Target, a CENP-V/GFA domain-containing protein from Pseudomonadota: MPDIKGSCRCGKVTYSSSADPVFAGVCHCTTCQKSTGSAFATVVAVPTASVTVTGTTKRFDDVGDSGNPTHRNFCPECGSTVTQSADVMEGITMIGVGTLSDPSWVKPAMQIYCDSALPWAKIAELQGFPKMPG

Starting binder, a nanobody: EVQLQASGGGLVQAGGSLRLSCAASGSFTLIFTMAWYRQSPGKERELVAKSFGVLKKYADSVKGRFTISNDAAKNTVDLQMNSLKPEDTAVYYCNAFVIYRRNGVFKPEMVWGQGTQVTVSS

Predicted complex (target, then binder):
């Protein structure tokens, strides 16, 4: 059972999850690229009901590449996004793997929006989809 | 092991309606999408409608007549088929893209249900 806990960069916002993750994955979509400032986002998903957040966060409401409403909760002191949600994934909270205290257990199941991927950033031997899976 | 159980098919007159239902059961951590496909004799299986939470996609031939809906709490997807035409006659298959965990590893998998026959008489 992985130990799911982490924090923002400054440590003022922390979180933990009492449940096992239900999903881990990589997204290359342009919204993920811009919101992270990185080549792609890597997230783990846990049931929202299992998540406890301590500290003050602010929320930014956005729309992903699929047209799906998304919501980022970030630390206003240091800017780190600590949790995220998407309306298509009701009851699921996504955590960027970089905020985990120990991300070493994370094994993504797939990568999506590979059509938007930077050529050098596609992950070898990971099942990929041009856009959404299916 | 994940299983999909489809129901609701049958014989209906042109212009009529049917509602198909599909339920997922078994060991999985997440259902990513649920969809309905159909296959007529001698033709390849084609997408009818797909659901990813609030996002829905429909084949052009069924837009305005068919409505897909899902209940994430029950792991079900329904297809309401109105204004049915003889060309809608096919075996309808439900499909899910699931994530399951085996030996500590998350694995994506496409799972298919048993078909249910829909026959539309003219």
């Amino acid at each position: 059972m992985p130990d799911i806990k982490g924090s923002c960069r400054c440590g003022k916002v922390t979180y933990s999850s009492s449940a096992d993750p239900v999903f881990a994955g990589v997204c290359h979509c342009t919204t993920c690229q811009k919101s992270t400032g990185s080549a792609f986002a890597t997230v783990v998903a846990v049931p929202t009901a299992s998540v406890t957040v301590t500290g003050t966060t602010k929320r930014f409401d956005d729309v992903g590449d699929s047209g799906n409403p998304t919501h980022r909760n970030f630390c206003p002191e240091c800017g780190s996004t600590v949790t995220q949600s998407a309306d298509v994934m009701e009851g699921i909270t996504m955590i960027g793997v970089g905020t985990l205290s120990d991300p070493s257990w994370v094994k993504p199941a797939m990568q999506i929006y590979c059509d938007s991927a930077l050529p050098w950033a596609k992950i070898a031997e990971l099942q990929g989809f041009p856009k959404m899976p299916g | 092991e994940v299983q999909l159980q489809a129901s609701g098919g049958g014989l209906v007159q042109a212009g009529g309606s049917l509602r198909l239902s599909c339920a997922a059961s078994g060991s999985f951590t997440l259902i990513f999408t649920m969809a309905w496909y159909r296959q007529s004799p001698g033709k390849e299986r084609e997408l009818v409608a797909k659901s990813f939470g609030v996002l829905k996609k429909y084949a052009d031939s069924v837009k305005g007549r068919f409505t897909i809906s899902n209940d994430a709490a029950k792991n079900t997807v329904d297809l309401q088929m109105n204004s049915l035409k003889p060309e809608d006659t096919a075996v309808y298959y439900c499909n899910a893209f699931v994530i399951y965990r085996r030996n500590g590893v998350f694995k994506p998998e496409m799972v298919w249900g048993q078909g249910t026959q829909v026959t539309v008489s003219s």

The site is largely hydrophobic, combining the target's strand residues V22, F23 and A24 with loop residues such as V88, M89, M110 and M132 to G134. Numbering runs sequentially along each chain, without an antibody scheme. None of these nanobodies has been made or assayed; all structures and binding effects are predictions.

## Variant 1

The first substitution is F to M at position 106, in CDR3, where the ring lies against target P21, V22, F23, A24 and A109. The variant is expected to be a weaker binder than the start. It has no reliable pose; in this setting, a flexible chain may replace the broad ring poorly.

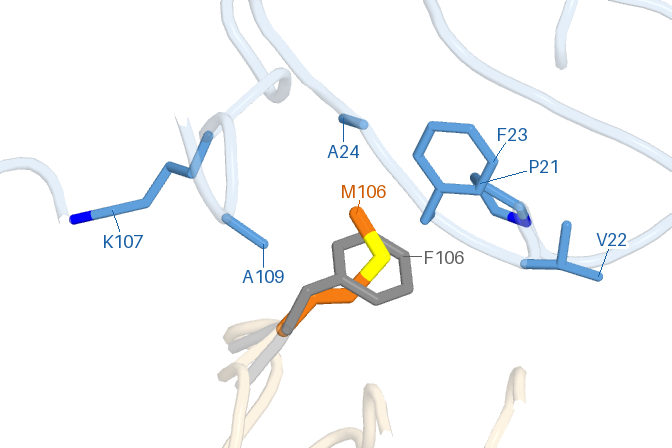
F to M at position 106 beside target P21 to A24, with the old side chain gray, the new orange and target residues blue. The close-ups each come from a single predicted structure, whose polar contacts are dashed; the text follows the consensus of the predictions, so the two can differ.

## Variant 2

Three substitutions come together: F to L at position 52, F to M at 97 and M to I at 110. Binder F52 touches target V88 and M132, F97 touches target M110, F129 and P133, and the binder's own M110 meets target G134. A weaker binder is expected. Its placement is uncertain, and no single change can be blamed.

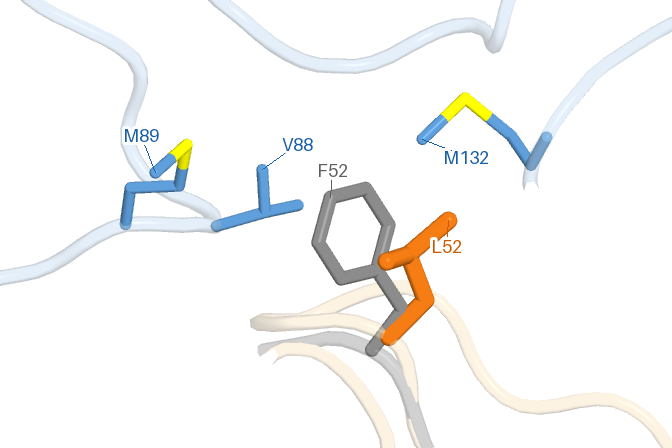
F to L at position 52, overlaid on the earlier pose, near target V88 and M132.

## Variant 3

F to I at position 32 alters a CDR1 residue resting on target M110, M132 and P133. This is expected to give a weaker binder. No dependable pose emerges, perhaps because isoleucine lacks the ring's reach and flat face.

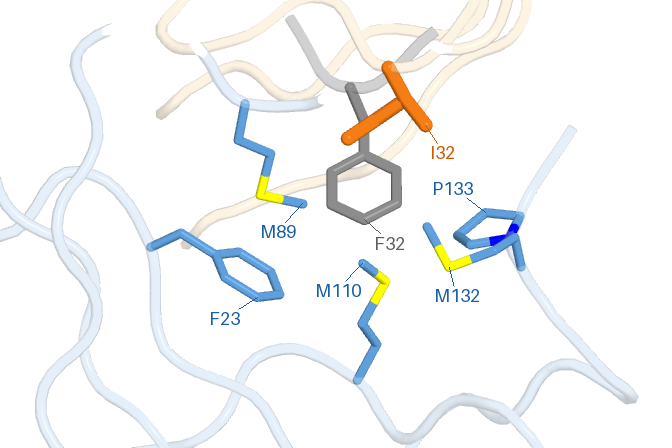
F to I at position 32 near target M110, M132 and P133.

## Variant 4

F to I at position 52 accompanies F to Y at 106. The original rings cover target V88 and M132, and P21 to A24 plus A109, respectively. The pair is expected to make a weaker binder, with no settled pose. Either the smaller side chain or the added hydroxyl could be responsible.

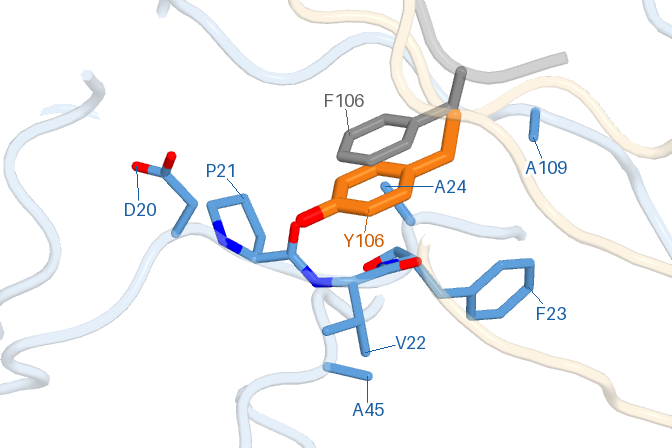
F to Y at position 106, overlaid on the earlier pose, near target P21 to A24.

## Variant 5

Here F to I at position 52, beside target V88 and M132, joins I to V at 99, beside target F23. The expectation is a weaker binder. The complex cannot be modelled with confidence; both changes trim nonpolar surface, which may loosen the fit.

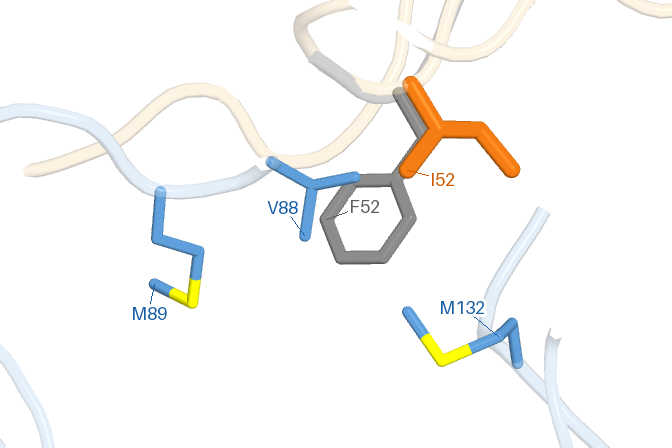
F to I at position 52 near target V88, M89 and M132.

## Variant 6

This variant combines L to I at position 55, F to G at 97 and F to L at 106. Binder L55 only grazes target N68 and V88, while the rings cover the target's F129 and F23 patches, respectively. It is expected to be a weaker binder. Its pose is unresolved, plausibly because two rings disappear at once.

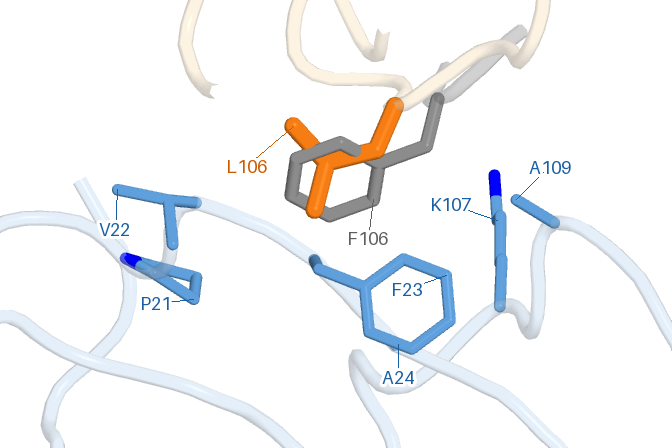
F to L at position 106, overlaid on the earlier pose, near target F23 and A109.

## Variant 7

F to L at position 97 changes only the residue touching target M110, F129 and P133. The result is expected to be a weaker binder. With no trustworthy pose, we can only infer that ring shape matters here beyond hydrophobicity.

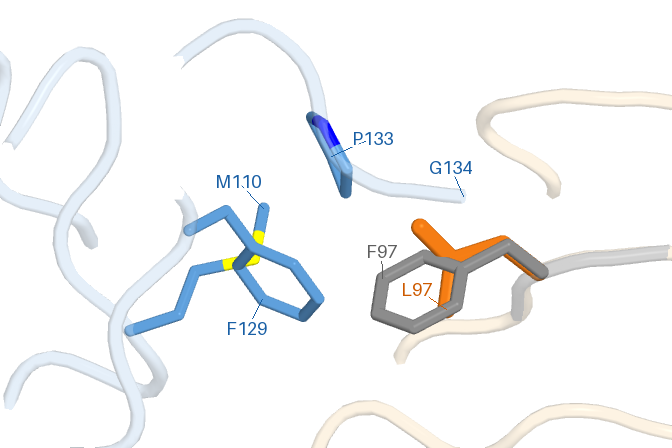
F to L at position 97, overlaid on the earlier pose, near target M110, F129 and P133.

## Variant 8

T to M at position 29 replaces a residue that touches target V22 and hydrogen-bonds to its backbone. We expect a weaker binder. No clear pose is found; methionine is longer and lacks the hydroxyl, and either difference might matter.

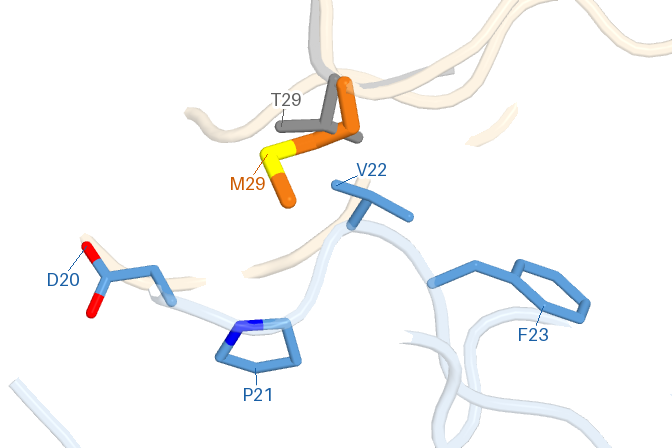
T to M at position 29, overlaid on the earlier pose, near target V22.

## Variant 9

L to E at position 55 puts a charge in CDR2, where leucine brushes target N68 and V88. This variant is expected to be a much stronger binder and becomes the best design so far.

Binder E55 contacts target S66 and M132 and hydrogen-bonds to Y113. Binder T33 gains contact with target M132 and P133, including a hydrogen bond to the P133 backbone, while T29 loses its bond to target V22. A polar side chain probably suits this edge better than an underused leucine.

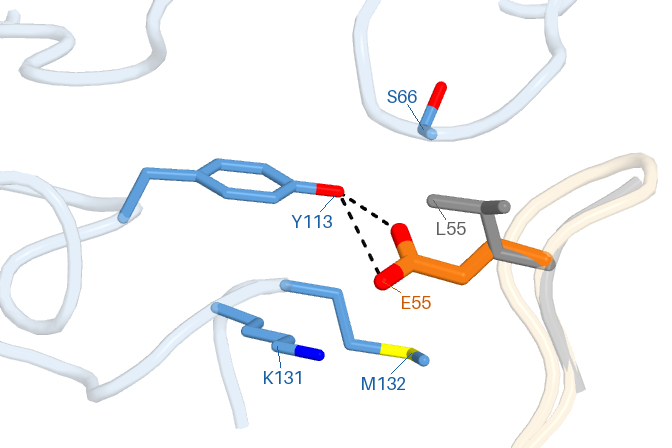
L to E at position 55, with the old binder overlaid on the new pose, near target S66, Y113 and M132.

## Variant 10

Next come L to F at position 30, V to T at 54 and E to K at 55. Binder L30 touches target V22, F23 and M89; V54 touches G67 and N68, bonding to N68 through its own backbone; E55 meets S66, Y113 and M132. Together they are expected to yield a stronger binder, and all are kept.

F30 additionally reaches target I92. T54 forms a backbone-to-backbone hydrogen bond with target V88 and touches E90, while K55 bonds to the target's S66 backbone. Binder T29 regains its bond, and T33 loses its recent contacts. Credit cannot be divided, but a negative charge at 55 seems dispensable.

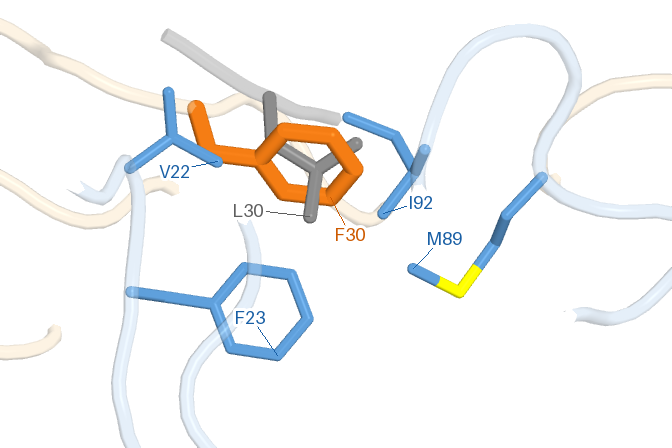
L to F at position 30 near target V22, F23, M89 and I92.

## Variant 11

K to T at position 57, which has no persistent target contact, is paired with F to M at 106, against target P21 to A24 and A109. The variant is expected to be a stronger binder than the best design so far, and both substitutions carry forward.

M106 retains target P21, F23 and A24, and T57 makes no lasting contact. Binder R101 gains a hydrogen bond to the target's P21 backbone, and P108 gains contact with target M110. The contrast with variant 1 suggests that methionine's effect depends on the surrounding design, although T57 could also contribute.

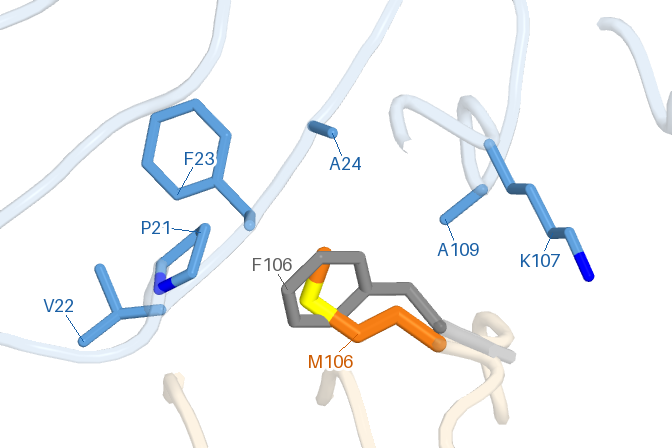
F to M at position 106 near target P21, F23 and A24.

## Variant 12

The substitutions are F to W at position 30, F to L at 32 and P to M at 108. Binder F30 meets target V22, F23, M89 and I92; F32 now meets F23 and M110; P108 meets A109, M110 and Q127. A much weaker binder is expected. The pose becomes uncertain, possibly through crowding, lost ring contact or a looser CDR3.

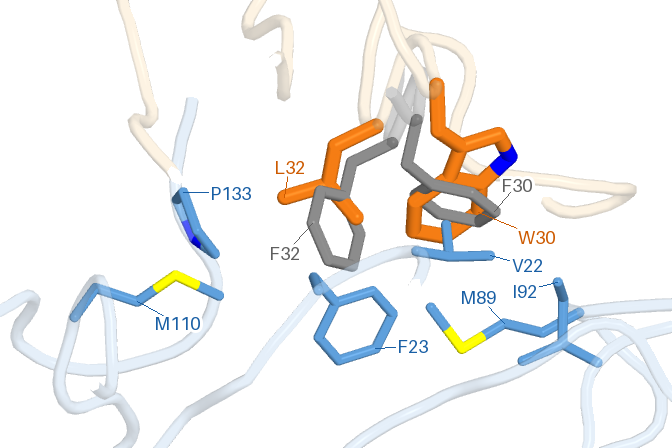
F to W at position 30 and F to L at 32 near target F23, M89 and M110.

## Variant 13

F to N at position 32 and I to Y at 99 both alter residues touching target F23 and M110. This is expected to produce a much weaker binder. No convincing pose remains; a small amide and a bulky phenol may each fit this nonpolar patch badly.

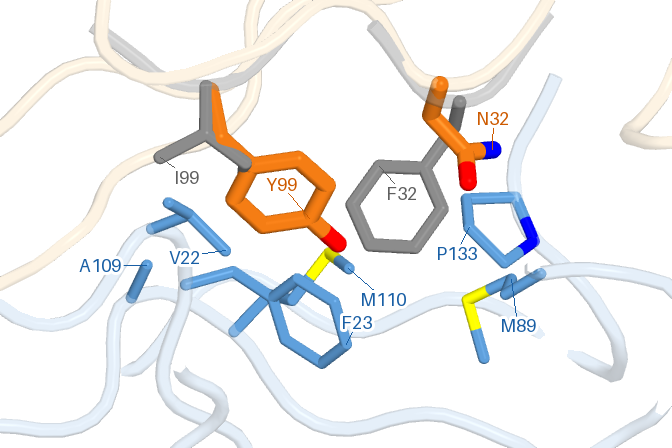
I to Y at position 99 and F to N at 32, overlaid on the earlier pose, near target F23 and M110.

## Variant 14

T to I at position 33, in light contact with target P133 and G134, accompanies I to D at 99, against target F23 and M110. The design is expected to be a much weaker binder.

I33 remains marginal, and D99 merely skims target V22, F23 and A109. Binder K50 loses its hydrogen bond to target G134, F97 its contact with G134, and P108 its contact with target M110. A carboxylate on a hydrophobic patch is the likelier cause, though it is not tried alone.

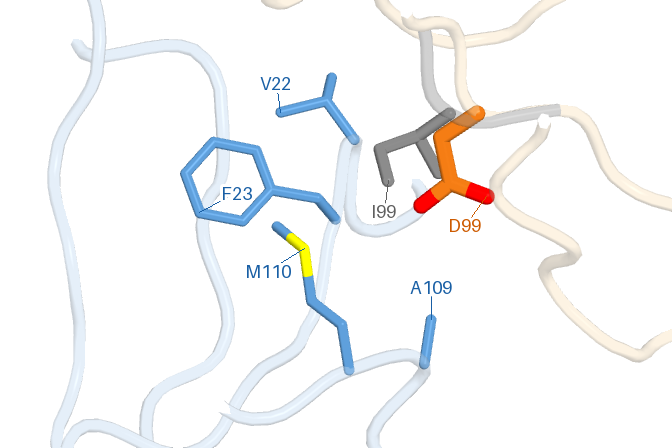
I to D at position 99 near target V22, F23, A109 and M110.

## Variant 15

Now F to E at position 32 joins G to R at 53 and R to W at 101. Binder F32 rests on target F23 and M110, G53 grazes V88, and R101 bonds to the P21 backbone. We expect a much weaker binder. It lacks a credible pose; buried charge, added bulk and a lost hydrogen bond are all candidate explanations.

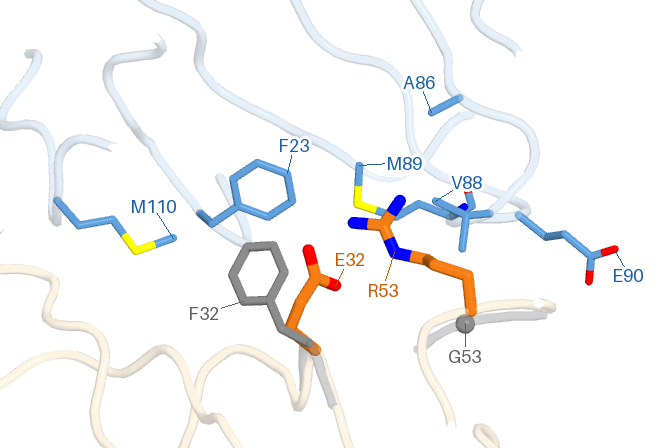
F to E at position 32 and G to R at 53, overlaid on the earlier pose, near target F23, V88 and M110.

## Variant 16

This variant has F to L at position 32, F to H at 52 and P to I at 108. The old residues touch target F23 and M110, V88 and M132, and A109, M110 and Q127, respectively. It is expected to be a much weaker binder. Its placement is unreliable, perhaps because all three hydrophobic contacts are reshaped together.

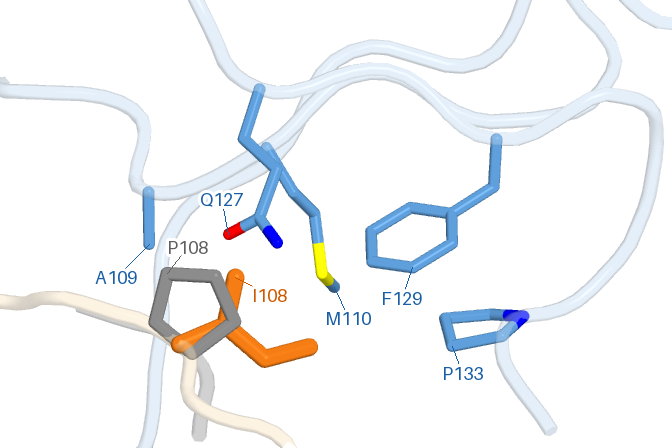
P to I at position 108 near target A109, M110 and Q127.

## What the target wants

The best design overall is variant 11, carrying F30, T54, K55, T57 and M106. It has a confidently modelled interface and is expected to be a much stronger binder than the start.

Its sequence: EVQLQASGGGLVQAGGSLRLSCAASGSFTFIFTMAWYRQSPGKERELVAKSFGTKKTYADSVKGRFTISNDAAKNTVDLQMNSLKPEDTAVYYCNAFVIYRRNGVMKPEMVWGQGTQVTVSS

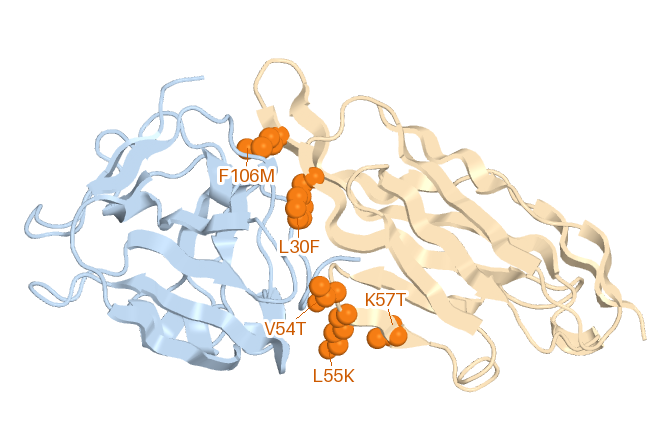
The final complex, target pale blue and binder pale orange, with side chains that differ from the start as orange spheres.

The predictions favor a hydrophobic core: binder F30, F32 and I99 around target F23, F52 against target V88 and M132, and F97 and P108 beside target M110. Single substitutions support the rings at 32 and 97; evidence for the others comes from combined changes. At binder position 106, phenylalanine or methionine can serve, depending on context.

Around this core, the predictions favor a polar residue at 55 and hydrogen bonds to the target's backbone, from binder T29 to V22, K50 to G134, T54 to V88 and R101 to P21. They argue against shrinking the central rings, placing polar or charged groups at 32 or 99, and exchanging T29 for methionine.